# Tracing a Nanobody Interface on a RelE Family Toxin

Our target was the toxin component of a toxin-antitoxin system, from the RelE family.

Target sequence: MEALFEAAFLKAVRKHAAIRKLVQKKVDMIIEDPVAVGEPLKGNWQGFYSCPVKRNFIIIYLYCDVCRKKGDDVVVACSDCERNQDHTIKFVLLAPHDKAYGK

Starting nanobody, numbered sequentially along the chain: QVQLQESGGGLVQPGSSLRLSCAASGFNFERYWMHWVRQAPGKGPEWVSIIIGRGGATNYATSVKGRFSISRDNPSKTLYLQMNSLRPEDSAVYYCARGGSGRYLDDDEDRAYDYRGQGTQVTVSS

Computed backbone of the complex, before any changes:
Amino acid sequence: MEALFEAAFLKAVRKHAAIRKLVQKKVDMIIEDPVAVGEPLKGNWQGFYSCPVKRNFIIIYLYCDVCRKKGDDVVVACSDCERNQDHTIKFVLLAPHDKAYGK
Amino acid sequence: QVQLQESGGGLVQPGSSLRLSCAASGFNFERYWMHWVRQAPGKGPEWVSIIIGRGGATNYATSVKGRFSISRDNPSKTLYLQMNSLRPEDSAVYYCARGGSGRYLDDDEDRAYDYRGQGTQVTVSS
């Protein structure tokens, strides 16, 4: 399983250093079983998954295999979708739980 | 050649609004997730907001949530940041940035951005 980290995710991990070990643990769990560990998002976030970190934060990620298989890649529109192989996970956001949905 | 050109900055009073624009050229704009990033004097870059390629999903830094709104117009290849209720701490050079990815959790986030514009200055001062 290959992992890619968006700049916003990396920035948030550095900003919230106190939970970095917990974030790493969840990242490792997601890499091992991305469909079982997280929940698929709906609406504006169609095609993304979420996984909580403690009760205060949420990881938002893509599982590229499922994204392509379900046709969500048309909406998500990654620049590197054609280059990413199967078994690729993109970690997009680490955000406070009630603000993870952007609106 | 990839180009990102920010505009719309200025000197305003606290509580004012500004709308920033970012004109993109030289790449397939609609295929790229876009970000706003800001940098105040003597500080490192601060991530502000993200919007995905089709414009549905957005997110914001806690410091700006509820006051700032990111949007894009893919036909005109333009990214926007509507900034309301501006505060002195919002003063910075604002950059639009083309999304990219790092390979390791401890990667420098600045290297994960694919390209940045030259920026536009926003100054909020009484």

All the structures came from computation, and the effects on binding were predicted from those structures rather than measured.

## The edge of CDR2 and the start of CDR3

We began with Thr58Ala in the nanobody's CDR2, which was predicted to make binding about the same. Threonine had only grazed the target's Trp45, Gly102 and Lys103, and alanine still grazed Trp45. There was apparently little to lose here, and the starting design remained the current lead.

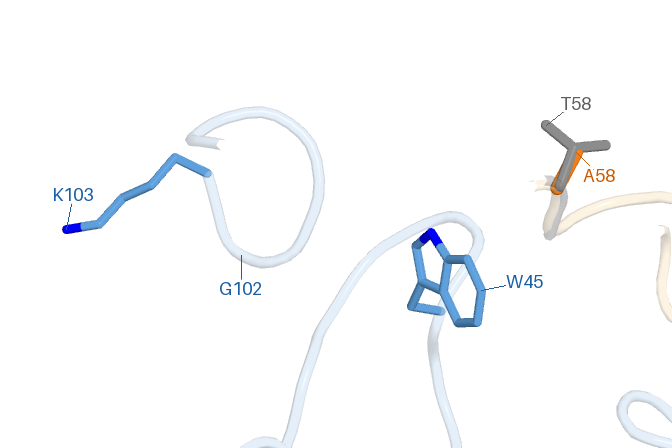
Thr58Ala is shown with the old side chain in gray, the new one in orange, and target residues Trp45, Gly102 and Lys103 in blue. Dashes in these pictures mark polar contacts in a single prediction; a bond that most other predictions lack is treated as absent in the text.

Ser101Thr+Asp110Glu, in CDR3, likely favored complex formation. Serine had hydrogen-bonded to the target's Glu6, whereas threonine, with its extra methyl group, rested against Leu4, Phe5, Glu6 and Lys90. New backbone hydrogen bonds also linked binder Gly100 to target Ala7 and binder Asp107 to target Arg14. Neither residue at 110 made a lasting contact, but we could not separate the two mutations. Both went into the current lead.

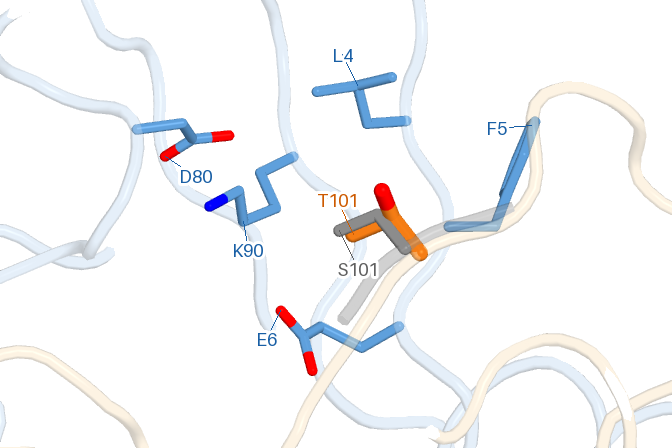
Ser101Thr is shown beside target Leu4, Phe5, Glu6, Asp80 and Lys90.

## CDR1 and its neighboring loops

For binding to the target, Arg31Lys+Trp33Tyr was predicted to be detrimental. In CDR1, Arg31 had made a hydrogen bond to the backbone of target Cys78 and a salt bridge to Glu82. Lysine made neither, though the backbone bond to target Ser79 survived. Tyrosine, smaller than tryptophan, still met the target's Glu6, Cys78 and Val92, but gave up Phe48, Lys90 and Val76, including a hydrogen bond to the Val76 backbone. The pair was dropped.

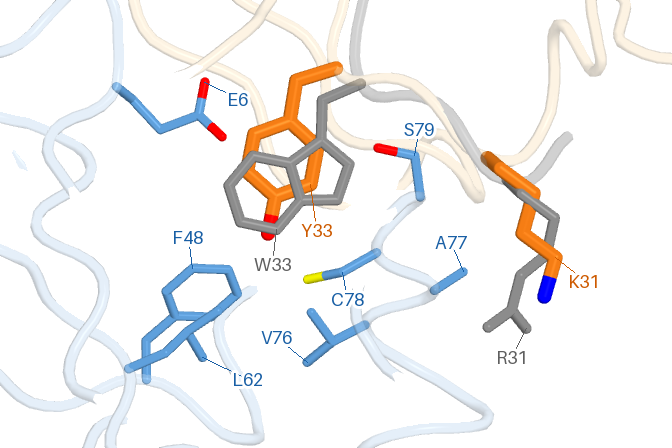
Arg31Lys+Trp33Tyr is shown with target residues including Glu6, Phe48, Val76, Cys78 and Ser79.

Arg31Thr on its own was predicted to make binding weaker. Again the backbone bond to target Ser79 held, while the bonds to Cys78 and Glu82 disappeared. Since lysine had lost them too, a positive charge was probably not enough, and arginine's reach and branched hydrogen-bonding tip seemed to matter. Arg31 stayed.

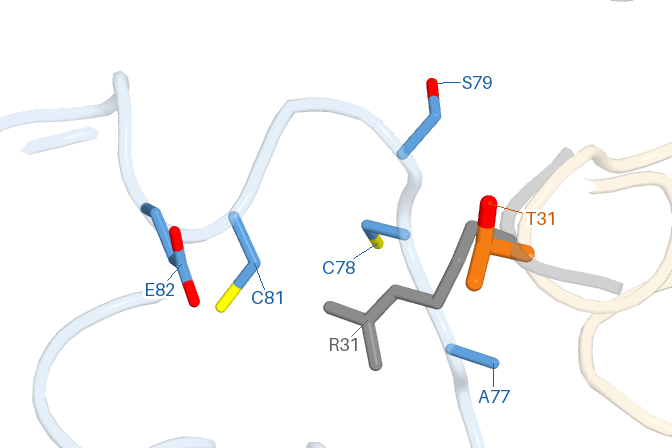
Arg31Thr is shown near target Ala77, Cys78, Ser79, Cys81 and Glu82.

Arg31Lys+Asp107Trp likely disfavored complex formation, and strongly. Lysine lost the same bonds as before. In CDR3, position 107 traded its backbone hydrogen bond with target Arg14 for tryptophan packing against Phe5, Phe9, Val13, Val23, Gln24 and Val27. But the whole nanobody shifted, and its framework residues Pro45 and Trp47 lost their hold on the target. The large ring may have reached that patch only at the expense of the fit elsewhere. Neither mutation was kept.

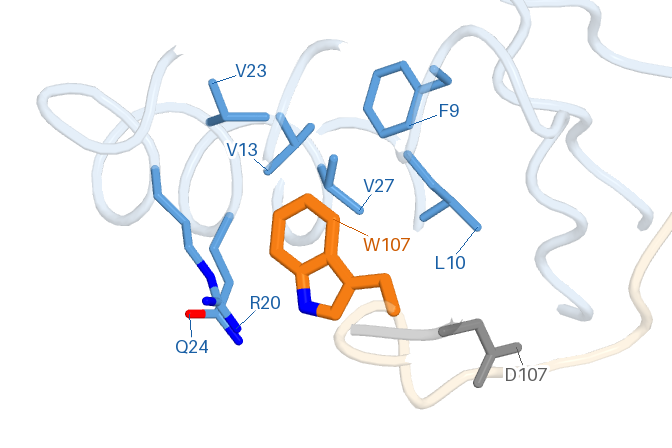
Asp107Trp is shown among target residues including Phe9, Val13, Val23, Gln24 and Val27.

Trp33Leu+Arg54Phe was detrimental to modelled binding. Of tryptophan's broad footprint on the target, leucine retained only Glu6. In CDR2, phenylalanine lay against target Val74 and Val75, but could not donate arginine's hydrogen bond to the Val74 backbone. New contacts elsewhere, such as binder His35 bonding to target Glu6, apparently did not compensate, and the current lead stood.

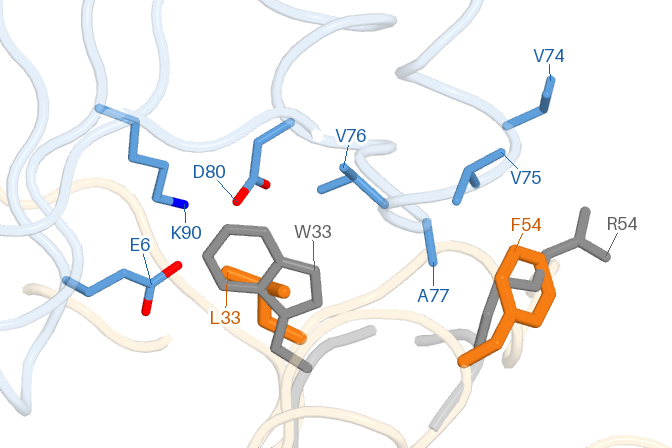
Trp33Leu+Arg54Phe is shown with target residues including Glu6, Val74, Val75 and Val76.

Tyr32Ser+Glu109Asp was predicted to make binding stronger, and this variant became the current lead. Tyr32 had leaned on target Ser79, which serine only skimmed, while the neighboring binder Arg31 gained contact with target Ala77. In CDR3, the shorter aspartate kept the salt bridges to the target's Lys11 and Arg14 but let go of Ala7. These contacts did not clearly explain the gain.

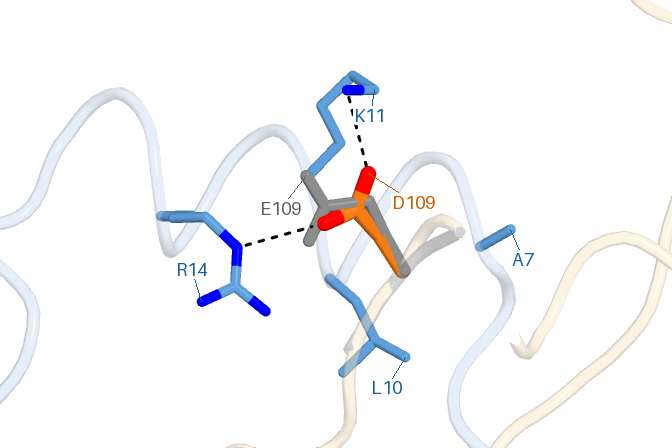
Glu109Asp is shown facing target Ala7, Leu10, Lys11 and Arg14.

## The end of CDR2

Asn59Ile likely disfavored complex formation by a large margin. Asparagine had touched the target's Leu93 and Tyr101 and hydrogen-bonded to that tyrosine. Isoleucine kept Leu93 and picked up target Trp45, but lost the tyrosine altogether. Even among hydrophobic neighbors, then, a polar side chain with a partner seemed worth more than extra nonpolar surface. Asn59 was retained.

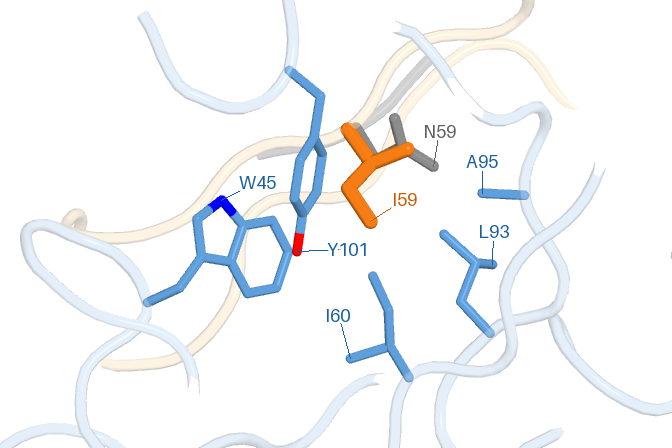
Asn59Ile is shown with target Trp45, Ile60, Leu93, Ala95 and Tyr101.

## CDR3 along the target's first strand and helix

For binding, Leu105Asp+Glu110Tyr was predicted to be highly detrimental. Leu105 had occupied a largely hydrophobic patch formed by target Phe5, Phe9, Val13 and Gln24. Aspartate left that patch, plausibly because burying a charge is costly, and made only a backbone hydrogen bond to target Arg14. Binder Glu110 had by now acquired a salt bridge to target Lys11, and tyrosine offered no stable contact in its place. The pair was discarded.

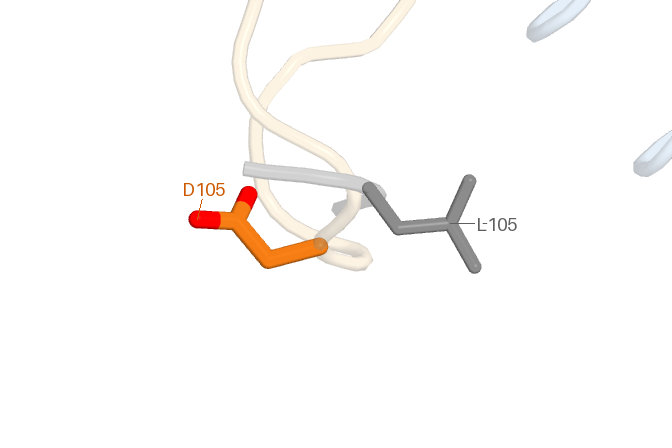
Leu105Asp is shown with the old binder laid onto the new pose and no target residue close enough to draw.

Leu105Tyr+Asp109His was expected to make binding weaker. Tyrosine did stay on the target's Phe5, Phe9 and Val13, losing Gln24. Histidine, however, found no lasting partner where aspartate had touched target Leu10 and paired with Lys11 and Arg14. Removing a negative charge beside those basic residues was a plausible cost, although the tyrosine could have contributed. The current lead was unchanged.

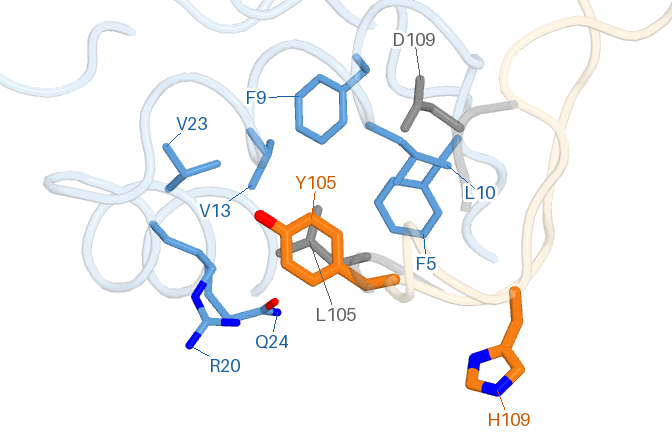
Leu105Tyr+Asp109His is shown with target residues including Phe5, Phe9, Leu10, Val13 and Gln24.

Thr101Tyr+Tyr104Val likely favored complex formation. In the current lead, Thr101 had covered target Leu4, Phe5 and Glu6 but no longer reached Lys90, and tyrosine spanned them all. Position 104 only brushed target Phe5 and Leu10, before and after. Elsewhere, binder His35 gained a hydrogen bond to target Glu6, and binder Asp106 a salt bridge to target Arg20. Both mutations were carried forward.

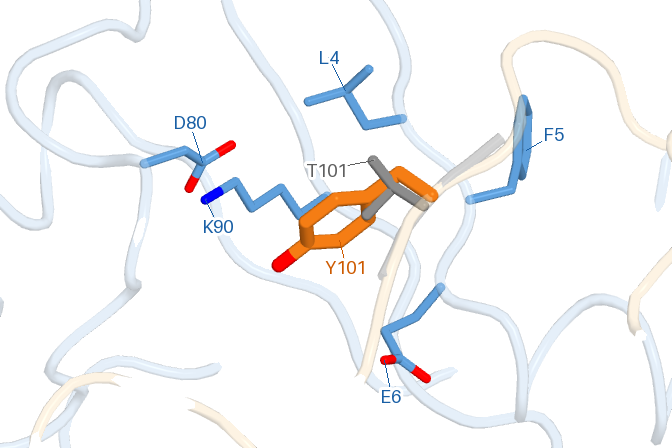
Thr101Tyr is shown against target Leu4, Phe5, Glu6, Asp80 and Lys90.

The reversal Tyr101Thr, with Val104 left in place, was very detrimental to predicted binding. Position 101 lost target Lys90, and the bond from binder His35 to target Glu6 vanished. Here we had the tyrosine's contribution in isolation. Its ring probably linked the target's first strand to Lys90 more reliably than threonine could, and it remained in the current lead.

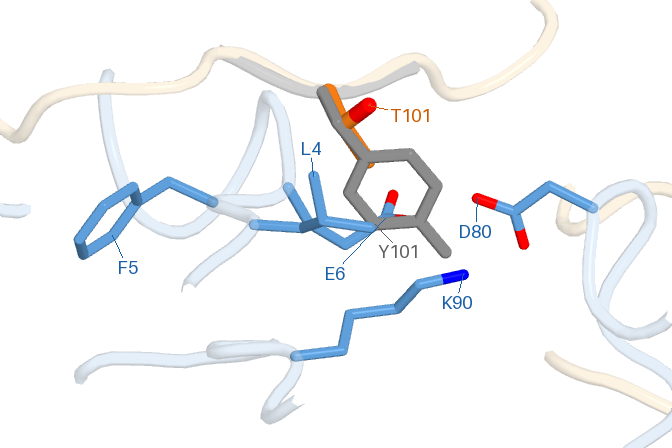
Tyr101Thr is shown alongside target Leu4, Phe5, Glu6, Asp80 and Lys90.

Tyr101Val+Glu110Asp was predicted to make binding much weaker. Valine, shaped like threonine but nonpolar, also touched target Leu4, Phe5 and Glu6 without reaching Lys90, which suggested that size mattered. Asp110 kept its salt bridge to target Lys11, but binder Asp109 lost its own bridge to that lysine. Either mutation could have hurt, and neither was adopted.

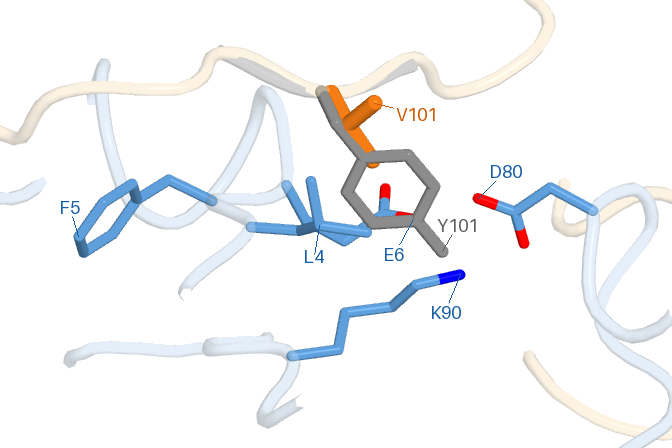
Tyr101Val is shown next to target Leu4, Phe5, Glu6, Asp80 and Lys90.

## CDR2 and the flanks of CDR3

Ile50Asn, at the base of CDR2, likely disfavored complex formation strongly. Isoleucine had made only glancing contact with target Glu6, Val92 and Leu93, and asparagine was similarly loose against Glu6 and Ala8. The contacts did not account for so large an effect. Perhaps an amide was poorly satisfied in these partly hydrophobic surroundings. Ile50 stayed.

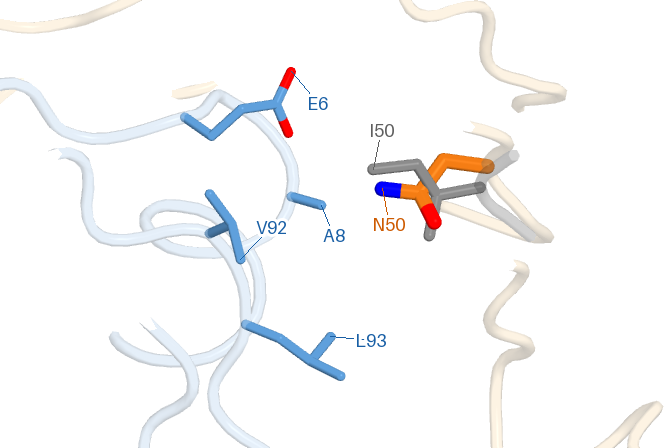
Ile50Asn is shown near target Glu6, Ala8, Val92 and Leu93.

Back in CDR3, Asp108Glu+Asp109Leu was computed to be detrimental to binding. The longer glutamate turned a faint contact with target Arg14 into a salt bridge. Leucine settled against target Ala7 and Leu10, but surrendered the bridges from position 109 to Lys11 and Arg14. As with histidine earlier, losing the acid at 109 accompanied a setback, and the variant was left behind.

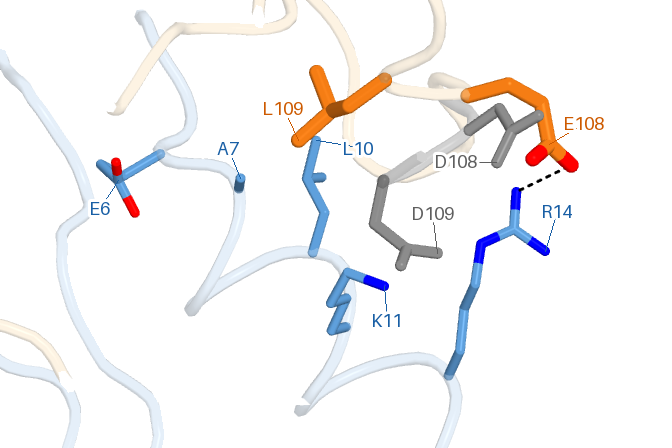
Asp108Glu+Asp109Leu is shown with target Glu6, Ala7, Leu10, Lys11 and Arg14.

Tyr113Phe, near the end of CDR3, was predicted to make binding stronger. The ring kept its contact with target Ala7 and added Lys11, while binder His35 came to rest on target Ala8. Removing the hydroxyl may have let the ring sit more snugly against this helix. This variant became the current lead.

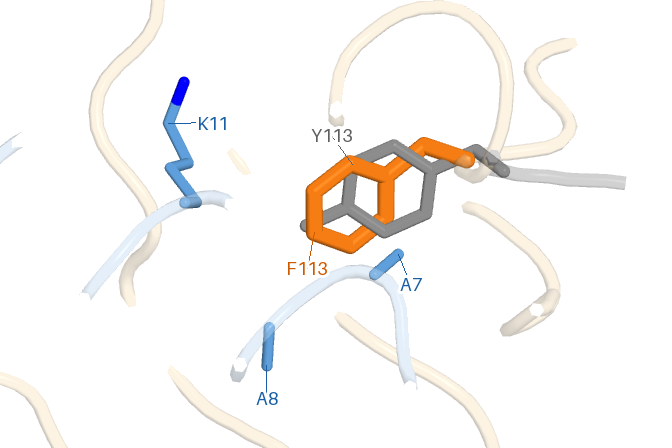
Tyr113Phe is shown beside target Ala7, Ala8 and Lys11.

Ile52Val+Glu110Ile likely disfavored complex formation to a large degree. In CDR2, Ile52 had pressed against target Phe48, which valine, one carbon shorter, scarcely reached. At 110, isoleucine gave up the salt bridge to target Lys11 and found no steady replacement. With packing and a charge pair lost together, we could not divide the blame. Both mutations were dropped.

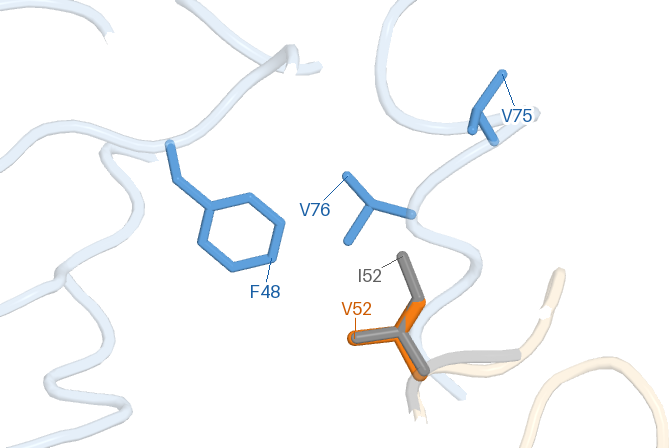
Ile52Val is shown with target Phe48, Val75 and Val76.

For binding to the target, Gly53Met+Phe113Tyr was predicted to be strongly detrimental. In CDR2, glycine had hardly met the target, and methionine added packing against its Asn44, Val75 and Val76. Yet binder Arg54 lost target Val75, and the restored Tyr113 lost target Lys11. Undoing Tyr113Phe probably explained part of the decline, and methionine may also have crowded its loop. The current lead held.

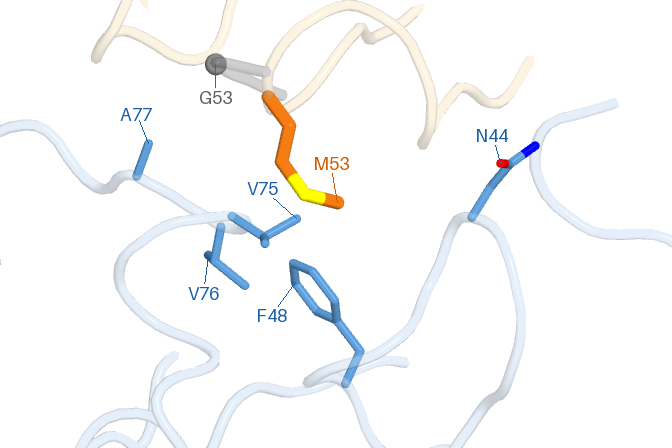
Gly53Met is shown among target Asn44, Phe48, Val75, Val76 and Ala77.

Arg103Val+Asp106Gln, in CDR3, was expected to leave binding about the same. Arg103 had formed a salt bridge with target Glu2, and Asp106 with target Arg20, whereas their replacements made only light contacts. Those bridges may have added little, as is common when water competes for the charges, or a new backbone bond between binder Arg54 and target Val75 may have offset them. The pair was not carried forward.

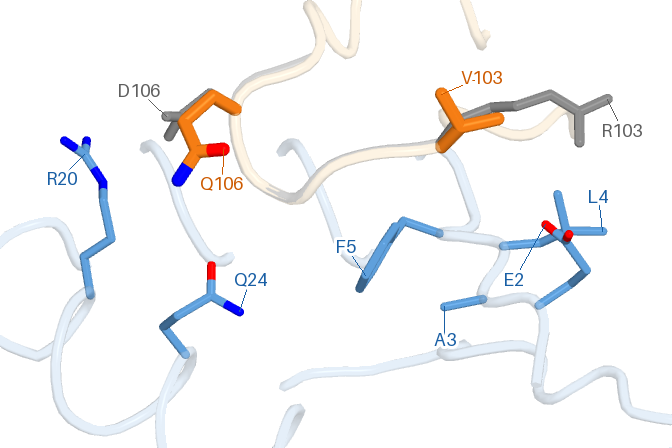
Arg103Val+Asp106Gln is shown with target Glu2, Ala3, Leu4, Phe5, Arg20 and Gln24.

## The whole interface

The best design was the one that emerged from Tyr113Phe, and its predicted binding was far better than the starting nanobody's. Relative to the start, it carried Tyr32Ser+Ser101Tyr+Tyr104Val+Glu109Asp+Asp110Glu+Tyr113Phe.

Final nanobody: QVQLQESGGGLVQPGSSLRLSCAASGFNFERSWMHWVRQAPGKGPEWVSIIIGRGGATNYATSVKGRFSISRDNPSKTLYLQMNSLRPEDSAVYYCARGGYGRVLDDDDERAFDYRGQGTQVTVSS

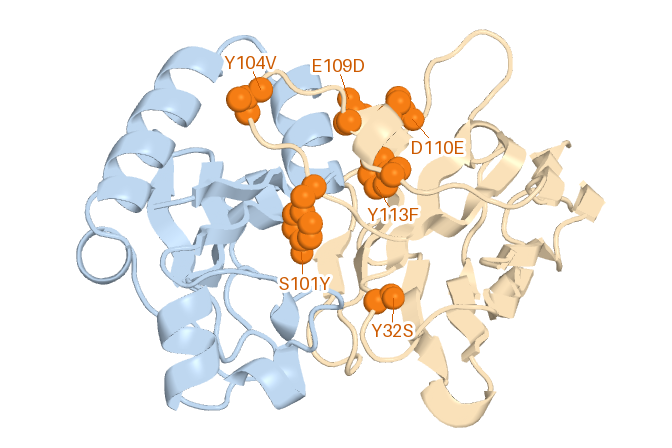
The whole final complex is shown with the target in pale blue, the binder in pale orange, and the side chains that differ from the start as orange spheres.

So what did this target want from a binder? In CDR3, the predictions favored tyrosine at 101, long enough to span the target's first strand and Lys90, and phenylalanine at 113 against target Ala7 and Lys11. Single mutations supported both. They also favored leucine at 105, on the patch around target Phe5, Phe9 and Val13, and acids at 109 and 110 facing the basic helix surface at Lys11 and Arg14, although that evidence came from paired mutations.

In the other loops, single mutations pointed to arginine at 31 for the target's Cys78 loop, hydrophobic isoleucine at 50, and asparagine at 59, whose hydrogen bond was not a steady feature of the final model. Paired mutations suggested keeping the broad tryptophan at 33 and isoleucine at 52, both against target Phe48. Binder positions 58, 103 and 106 tolerated the replacements tried.

The predictions argued against shrinking binder residues 33, 52 or 101, putting an acid at 105, or removing the acids at 109 and 110. They also counseled caution with bulk at 53 and 107, where the variants gained packing locally but lost established contacts elsewhere.